# Filling a Groove Between Two Strands: A Minibinder Against a Type II Secretion E-Domain

How do you hold on to a protein surface that offers two strand edges, a greasy floor between them and a scatter of positive charge around the rim? That is the problem here. The target is a bacterial type II secretion system protein E domain-containing protein from Pseudomonadota. Structures and outcomes alike are computed here; nothing has been measured.

The target's sequence: MGSDLLTFEEGLKAAMRENPDIIQAGEIRDVRMVEIALTAAETGHLVLATVHANTSLNALLRLLAVFKQEDQPLARSRLAENLRAIITQRLLPRVDRPGRVAACDVLINNSVIQTLIRDPDRTDEIPKQMAEGRTIYGSQTLDQNLMELIEAQEIKLEHALEQAVHPEDLRMKLNLSGKFDMEGL

The starting binder, a 66-residue minibinder: SYDAALKDWGRGISIMFDPTDDSEEDQKFVLINAVKILLKIFKRFGGNNEKEIKALEAYLKKLEEQ

Structure prediction before any mutation:
């Protein structure tokens, strides 16, 4: 814990002095790590970081949750200005062959998303904006990608339903399509 | 439609992947895939980010050689 924090901080500071194009910051676990990553981004670096999260919205909320309530408005503004993308992934078995495929939840920050990040009463609207932004930005929700993989016959329905954020909605869309046997699922 | 917030896409990026129960091999696969997705985004939105694209391409090559 303490040793990991010192190594992370020391590595990031050294990278910033060398002025590299890309900084890999590792897993973010506390407020100091988020602040160091934001500082690197604000000084002109491309920062690649990880966090344990199930979706892009959950990742964003976890980044914010490390800050004290009184610091949240500033943290939201800094994330809105500096966050570019959040990509979360689930690995699912391929249909009828070895190997796995990734189902991806992809948040692409834009002016609308920035507004939602800044407003704690509206941050939960982000997945709707991600879904609507597929064609323009390439954003997508996990469930949109799961539906695509099902329709492409790359994954089994049961595995997709197990991973879905909203499995009942996914069931409804599949049932209404009439193309899939939903019995027992 | 073009969004002015996307103009400086070469700076301030954070990439998240879910490293939970994944093996080191799976974590590497997920990271490689995330970098590929990010490259696609950078190339799509253009702007003056050729330096960042080349840096990401070099990083991807390094990851794939491991």
């Amino acid at each position: 814990m303490g040793s990991d924090l010192l190594t992370f901080e020391e590595g990031l500071k050294a990278a910033m002095r060398e002025n590299p194009d890309i900084i890999q910051a590792g897993e973010i676990r506390d407020v100091r790590m988020v602040e160091i990553a934001l500082t690197a981004a604000e000084t002109g670096h491309l920062v690649l970081a990880t966090v344990h999260a199930n979706t892009s919205l959950n990742a964003l909320l976890r980044l914010l949750a490390v800050f004290k309530q009184e610091d949240q408005p500033l943290a939201r503004s800094r994330l809105a200005e500096n966050l570019r993308a959040i990509i979360t992934q689930r690995l699912l078995p391929r249909v009828d062959r070895p190997g796995r495929v990734a189902a991806c939840d992809v948040l692409i920050n834009n002016s609308v998303i920035q507004t939602l990040i800044r407003d704690p009463d509206r941050t939960d609207e982000i997945p709707k904006q991600m879904a609507e932004g597929r064609t323009i930005y390439g954003s997508q929700t996990l469930d949109q990608n799961l539906m695509e993989l099902i329709e492409a016959q790359e994954i089994k329905l049961e595995h997709a339903l197990e991973q879905a954020v909203h499995p009942e909605d996914l069931r409804m869309k599949l049932n209404l399509s009439g193309k899939f046997d939903m019995e027992g699922l | 439609s073009y969004d002015a917030a996307l103009k400086d896409w070469g700076r301030g990026i954070s990439i998240m992947f879910d490293p939970t129960d994944d093996s080191e091999e799976d974590q590497k696969f997920v990271l490689i895939n995330a970098v590929k997705i990010l490259l696609k985004i950078f190339k799509r939105f253009g702007g003056n980010n050729e330096k960042e694209i080349k840096a990401l391409e070099a990083y991807l090559k390094k990851l794939e050689e491991q």

On the target, strand residues H45 to H52 and A85 to L91 present backbone that can pair with a visiting strand. Between and beside them lie oily residues such as L38, L63, I87, V106 and I108, while R84, R90 and R100 bring positive charge. The binder answers with a strand (about residues 12 to 18) that pairs with both target strands, and helices that cover the oily ground. Each candidate below edits the best design so far, and is judged against it.

## G10A/F17H

What happens if loop residue G10 gains a methyl group while F17, on the binder's strand, becomes histidine? Predicted binding is essentially unchanged, so neither edit is kept. G10 only grazes the target's L46, and A10 adds a glancing contact with R84. F17 lies against T50; H17 instead contacts T88 and hydrogen-bonds to the backbone of A53, while the strand pairing with I87 survives. Perhaps the new polar contact roughly pays for the lost oily one.

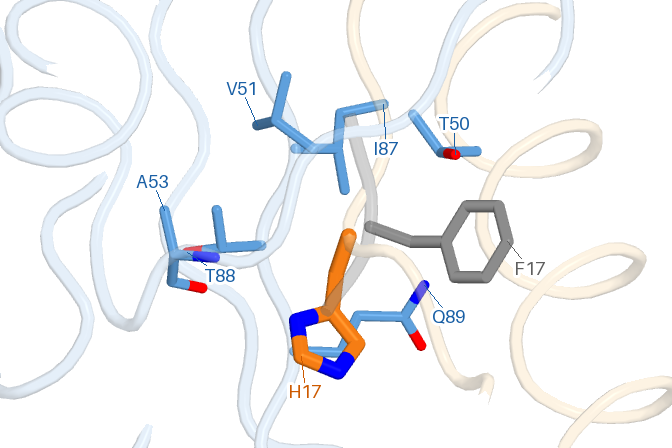
Close-up of F17H, with the old side chain in gray, the new one in orange and target residues including T50, A53, I87 and T88 in blue. In every panel, a dashed line is a polar contact in that particular model; the text follows the consensus of the predictions, so the two can differ.

## W9F/D18P

Can a smaller ring replace the loop's W9, with proline standing in for D18 at the strand's end? The complex is predicted to be about as stable as before, and the best design so far stays as it is. W9 covers the target's R84, A85 and I108, whereas F9 keeps only R84, as its smaller size might suggest. D18 lightly meets V51 and H52; P18 lightly meets Q89. The contacts don't show why this shrinkage costs nothing.

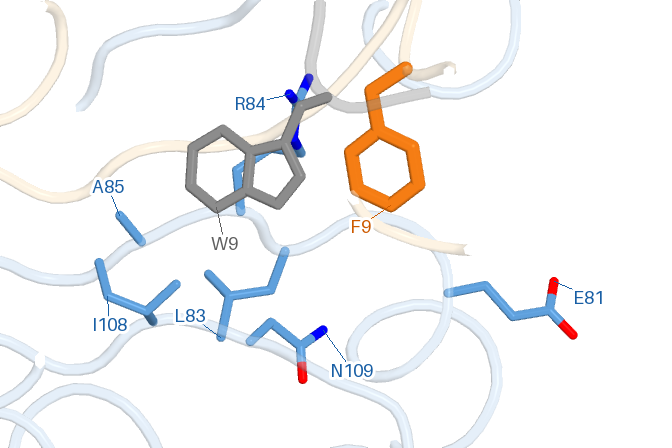
Close-up of W9F beside target residues R84, A85 and I108.

## I15L/L56M

Does it matter which oily side chain fills the strand at position 15, or helix position 56? Not noticeably: predicted binding is unchanged, and the edits are dropped. I15 makes only light contacts, while L15 nestles against the target's A49, L63, L83 and I86, with backbone pairing to A85 and I87. M56 covers I22 and L46 just as L56 does. The richer contacts at position 15 bring no predicted gain, and nothing in the contacts says why.

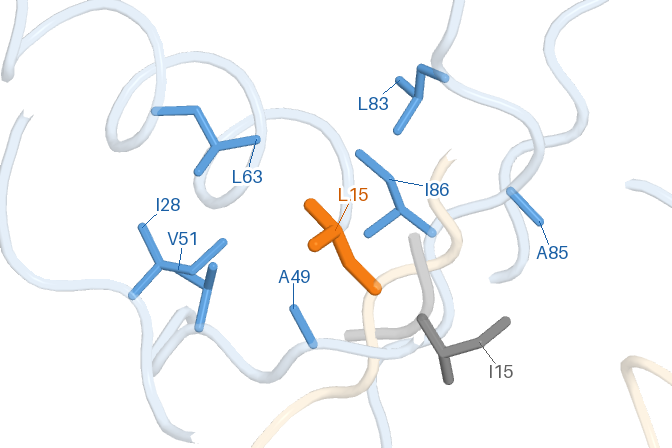
Close-up of I15L among target residues A49, L63, L83 and I86.

## M16I/R44V

Suppose M16 on the strand turns into branched isoleucine, and R44 on a helix gives up its charge for valine. Is anything lost? The prediction sees no real difference, and neither edit goes forward. M16 pairs through its backbone with the target's A49, but I16 shows only light contacts there. R44 hydrogen-bonds to the backbone of T135 and lies against Y137; V44 merely brushes I136. On contacts alone one would expect a penalty, so they don't explain this result.

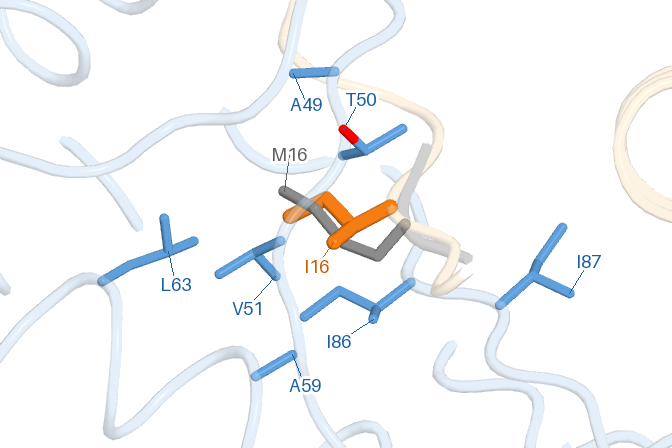
Close-up of M16I near target residues A49, T50, V51 and I87.

## F17A/V30L

What if the strand's F17 shrinks to alanine while V30, on a helix, grows to leucine? This candidate is predicted to strengthen binding, and both edits are carried forward. F17 contacts T50 and pairs with I87. A17 contacts V51 and T88 instead, and its backbone pairs with both I87 and Q89. L30 keeps the contacts of V30: Q89 and L91, plus a backbone hydrogen bond to Q89. A small residue at 17 may let the strand pair more fully, but the two edits arrive together and the credit can't be divided.

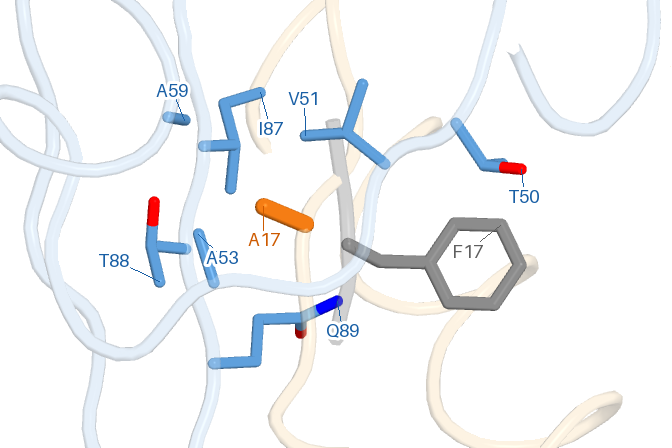
Close-up of F17A beside target residues T50, V51, I87, T88 and Q89.

## Y2L/I13L

Now Y2, in the loose front end, becomes leucine, and I13 on the strand becomes its isomer. Does the target notice? Predicted binding is unchanged, and the best design so far stands. Y2 has no lasting contact, and L2 only grazes Y137. I13 sits among A37, L38 and A41; L13 leans on V47 instead, keeping its backbone pairing with N82 and R84. Isoleucine and leucine are equally oily and alike in size, which may be why the swap is tolerated.

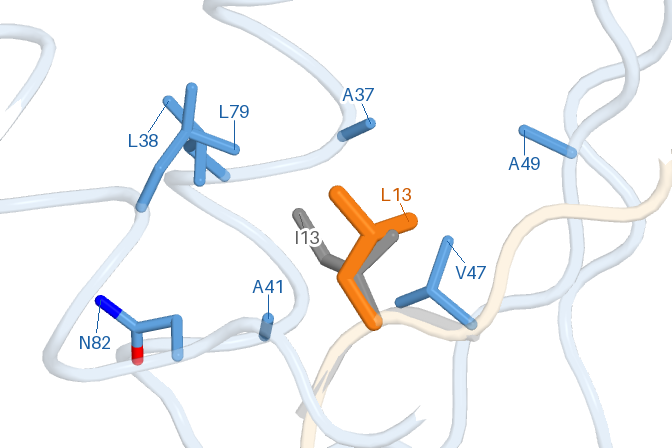
Close-up of I13L near target residues A37, L38, A41 and V47.

## L30A/L38F

Can bulk be moved along a helix, taken from L30 and added at L38? This candidate is predicted to weaken binding, and it is set aside. A30 keeps the backbone hydrogen bond to the target's Q89 but loses the side-chain contact with Q89 and L91. F38, for its part, turns light contacts with L48, A85 and I87 into firm ones. The likeliest inference is that alanine is too small to cover L91, though the edit at 38 can't be cleared of blame.

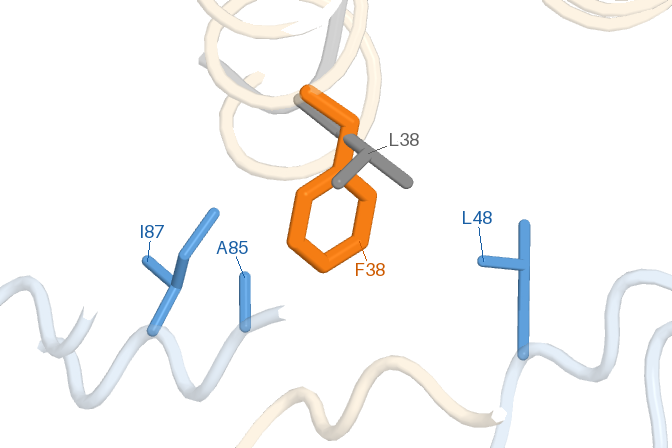
Close-up of L38F against target residues L48, A85 and I87.

## R11A/D18S

Two charged residues flank the binder's strand, R11 before it and D18 near its end. What if both lose their charge? The complex is predicted to be more stable, and both edits join the best design so far. A11 still touches the target's G44, adds H45 and keeps its backbone hydrogen bond to R84. S18 gives up D18's hydrogen bond to H52 but retains the backbone pairing with V51 and A53. Removing a positive charge near R84 may help, although the edit at 18 shares any credit.

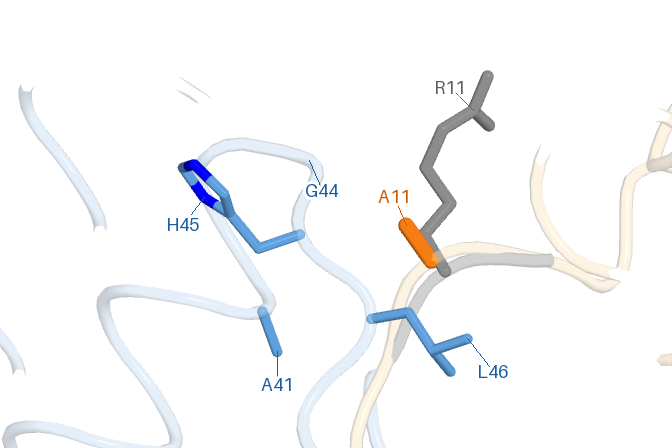
Close-up of R11A beside target residues G44, H45 and L46.

## A17M/P19F

With alanine now at 17, is there room for methionine, and for phenylalanine in place of the loop's P19? The answer is a predicted loss of binding, so A17 and P19 stay. M17 contacts T50 and pairs with V51 and I87, but the pairing with Q89 is gone. P19 rests on the target's N54 and R90; F19 moves to H52. Nearby, I15 loses A49 and M16 loses T50. Bulk at 17 may disturb the strand, but P19F could be responsible too.

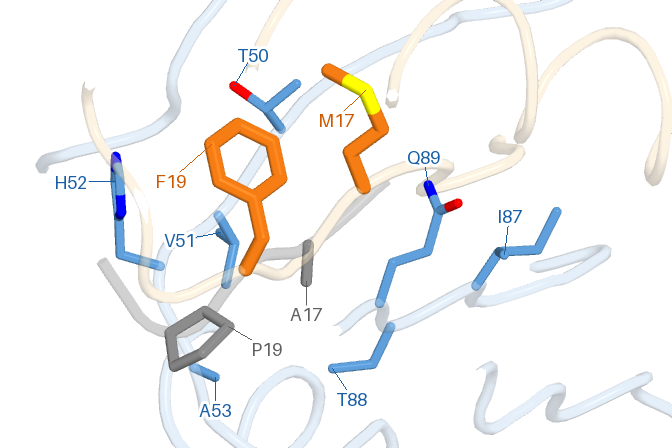
Close-up of A17M and P19F near target residues V51, H52, I87 and Q89.

## D3Y/K51R

D3 sits in the front loop, K51 on the last helix. What do tyrosine and arginine do in their places? Predicted binding holds level, and neither edit is adopted. D3 hydrogen-bonds to S111 and Y137, yet Y3 finds no steady partner, and A5 loses N110 and S111. R51 preserves the salt bridge to the target's D21 and adds a hydrogen bond to the backbone of G44. Gains at one end may offset losses at the other.

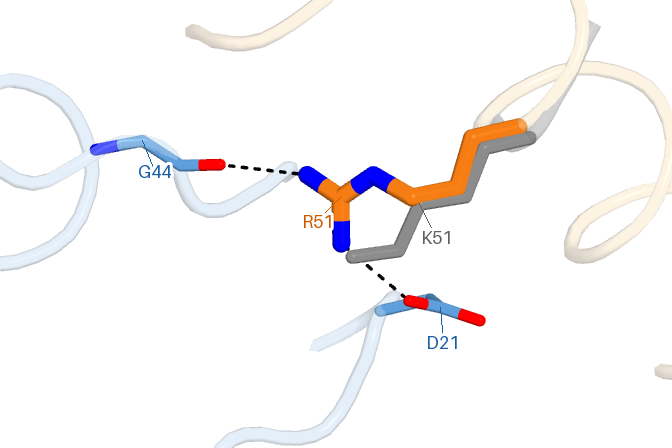
Close-up of K51R with target residues D21 and G44.

## L6M/K51R

Arginine at 51 returns, this time with L6 on the first helix changed to methionine. Does the new partner alter the verdict? It doesn't: predicted binding is again unchanged, and the edits are left out. M6 keeps L6's contacts with the target's N110 and Y137, and R51 keeps the salt bridge to D21. Each edit preserves the character of the original, oily for oily and positive for positive, which plausibly explains the indifference.

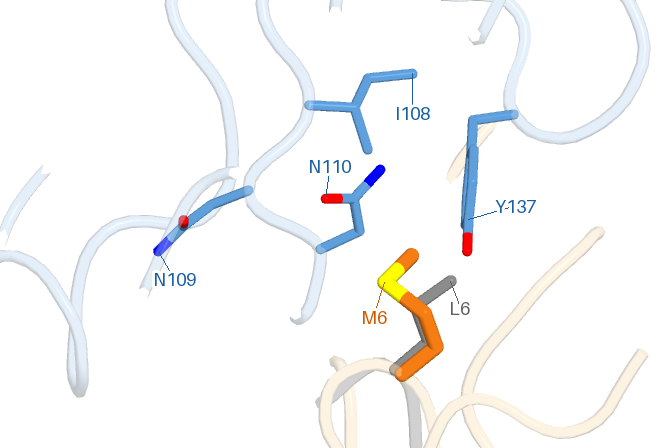
Close-up of L6M beside target residues N110 and Y137.

## W9M/M16Y

Could W9 in the loop give way to flexible methionine while the strand's M16 takes on an aromatic ring? Predicted binding is improved, and both edits are kept. M9 still covers the target's R84 but gives up I108. Y16 stays against L48 and T50, adds A49 and gains a hydrogen bond to Q24. Tyrosine's mix of ring and polar hydroxyl seems to suit that mixed patch, but W9M comes along with it, so the credit remains shared.

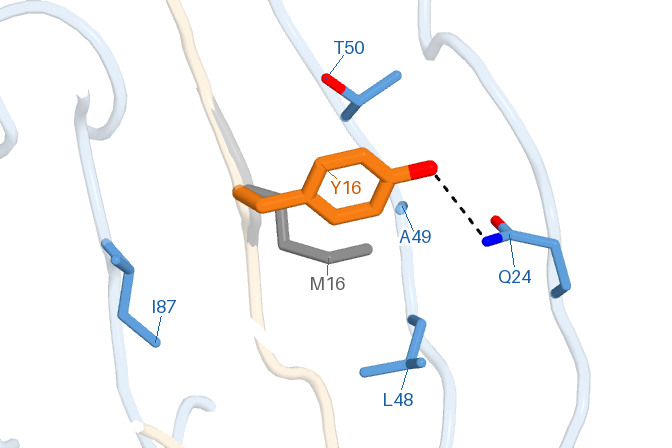
Close-up of M16Y among target residues Q24, L48, A49 and T50.

## D8F/T20A

D8 closes the first helix, near the target's R84. What if it becomes phenylalanine, with T20 in a loop trimmed to alanine? This is predicted to destabilize the complex, and the best design so far is retained. The pose shifts, D8's backbone hydrogen bond to R84 disappears, and F8 settles on I108. A5 and L6 both lose N110. T20 and A20 alike just graze H52. Losing a negative charge near R84 may hurt, but T20A is not ruled out.

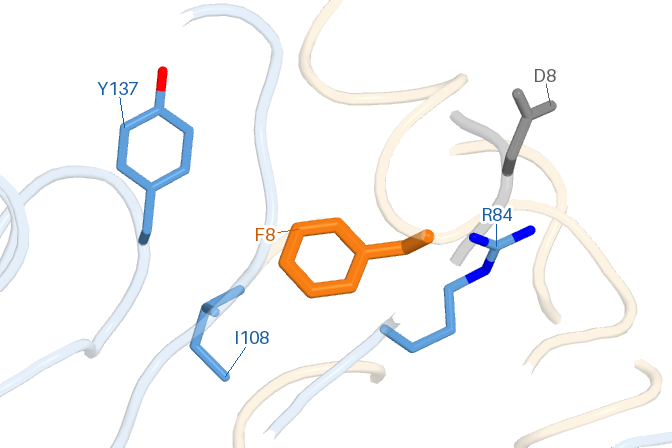
Close-up of D8F near target residues R84, I108 and Y137.

## D8F/I15V

Does phenylalanine at 8 fare differently when the partner edit is I15V, on the strand? The prediction is again weaker binding, and both edits are rejected. This time F8 keeps the backbone hydrogen bond to the target's R84 and adds contact with Q114. V15 holds its pairing with A85 and I87 but, a carbon shorter, no longer reaches A49 and L63. D3 also loses its hold on N110 and S111. Either edit could contribute.

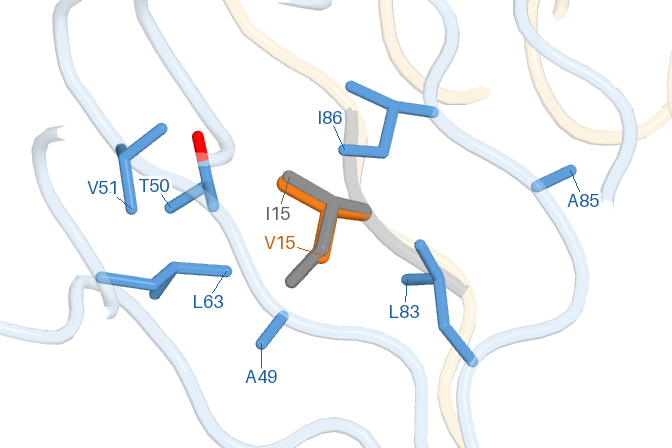
Close-up of I15V among target residues A49, L63, A85 and I86.

## D8F/D22L

And if F8 is paired with an edit at D22, a loop residue with no steady contact? Predicted binding is reduced once more, and nothing is carried forward. F8 touches R84 and Q114 and keeps the backbone hydrogen bond, while L22 only skims L91. D3 again lets go of N110 and S111. With D22 so lightly involved, suspicion falls on position 8, where an oily ring replaces a negative charge beside a positive one.

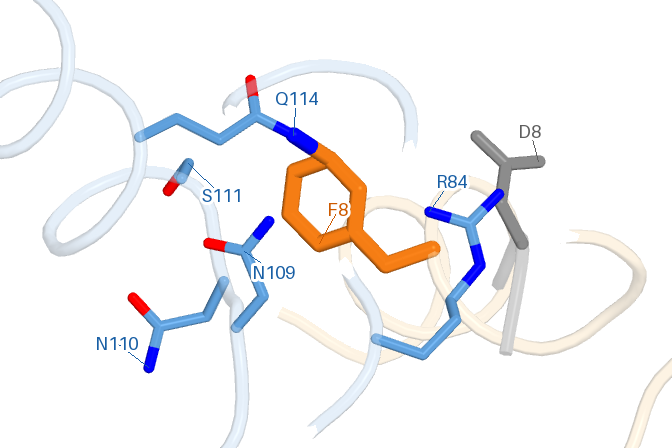
Close-up of D8F beside target residues R84, S111 and Q114.

## F45K/E52D

What if F45, on the second helix, becomes lysine, and E52 on the third is shortened to aspartate? The complex is predicted to be less stable, and the best design so far is unchanged. F45 lies against the target's Y137; K45 loses that contact and brings its positive charge close to R84. D52 keeps L46 and even gains a salt bridge with R84. Like charges meeting at 45 are a reasonable suspect, though the pair was never separated.

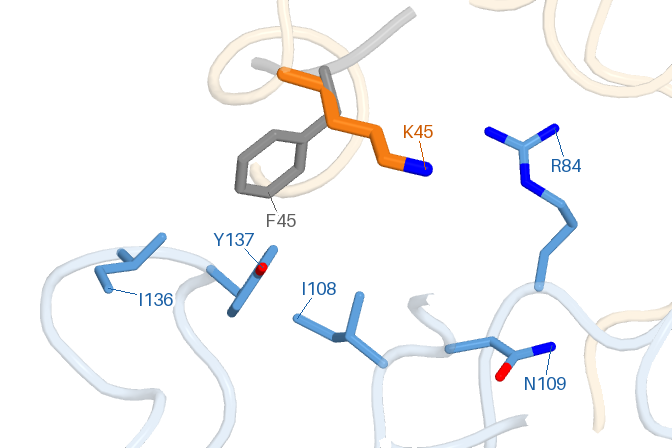
Close-up of F45K near target residues R84, I136 and Y137.

## The best design overall

Which design comes out on top? It is the one carrying W9M/R11A/M16Y/F17A/D18S/V30L, and its binding is predicted to be far stronger than the starting design's.

The final sequence: SYDAALKDMGAGISIYASPTDDSEEDQKFLLINAVKILLKIFKRFGGNNEKEIKALEAYLKKLEEQ

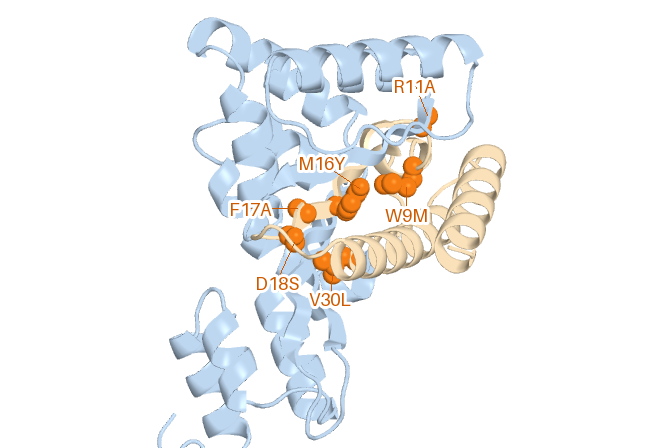
The whole final complex, with the target in pale blue, the binder in pale orange and the side chains that differ from the start as orange spheres.

## What this target wants from a binder

What, then, do the predictions favor? First, a strand at binder positions 12 to 18 that pairs with both target strands. Within it, 13 and 15 call for oily side chains: leucine serves as well as isoleucine, while valine at 15 appears only in a weaker pair. Position 17 seems to favor alanine; histidine brings no gain, and methionine appears in a losing pair. Tyrosine at 16 looks promising, as does an uncharged residue at 11, near R84.

On the helices, leucine at 30 covers Q89 and L91, where alanine probably falls short. An aromatic at 45 suits Y137, and a positive residue at 51, lysine or arginine, answers D21. I37, over I87, C104 and V106, and D26, bridged to R100, look important in the model but were never tested.

What should be avoided? Above all phenylalanine at 8, which appears in three weakened candidates with three different partners, and probably added positive charge near R84. And contact counts deserve caution: several candidates gain or lose contacts with no predicted change at all.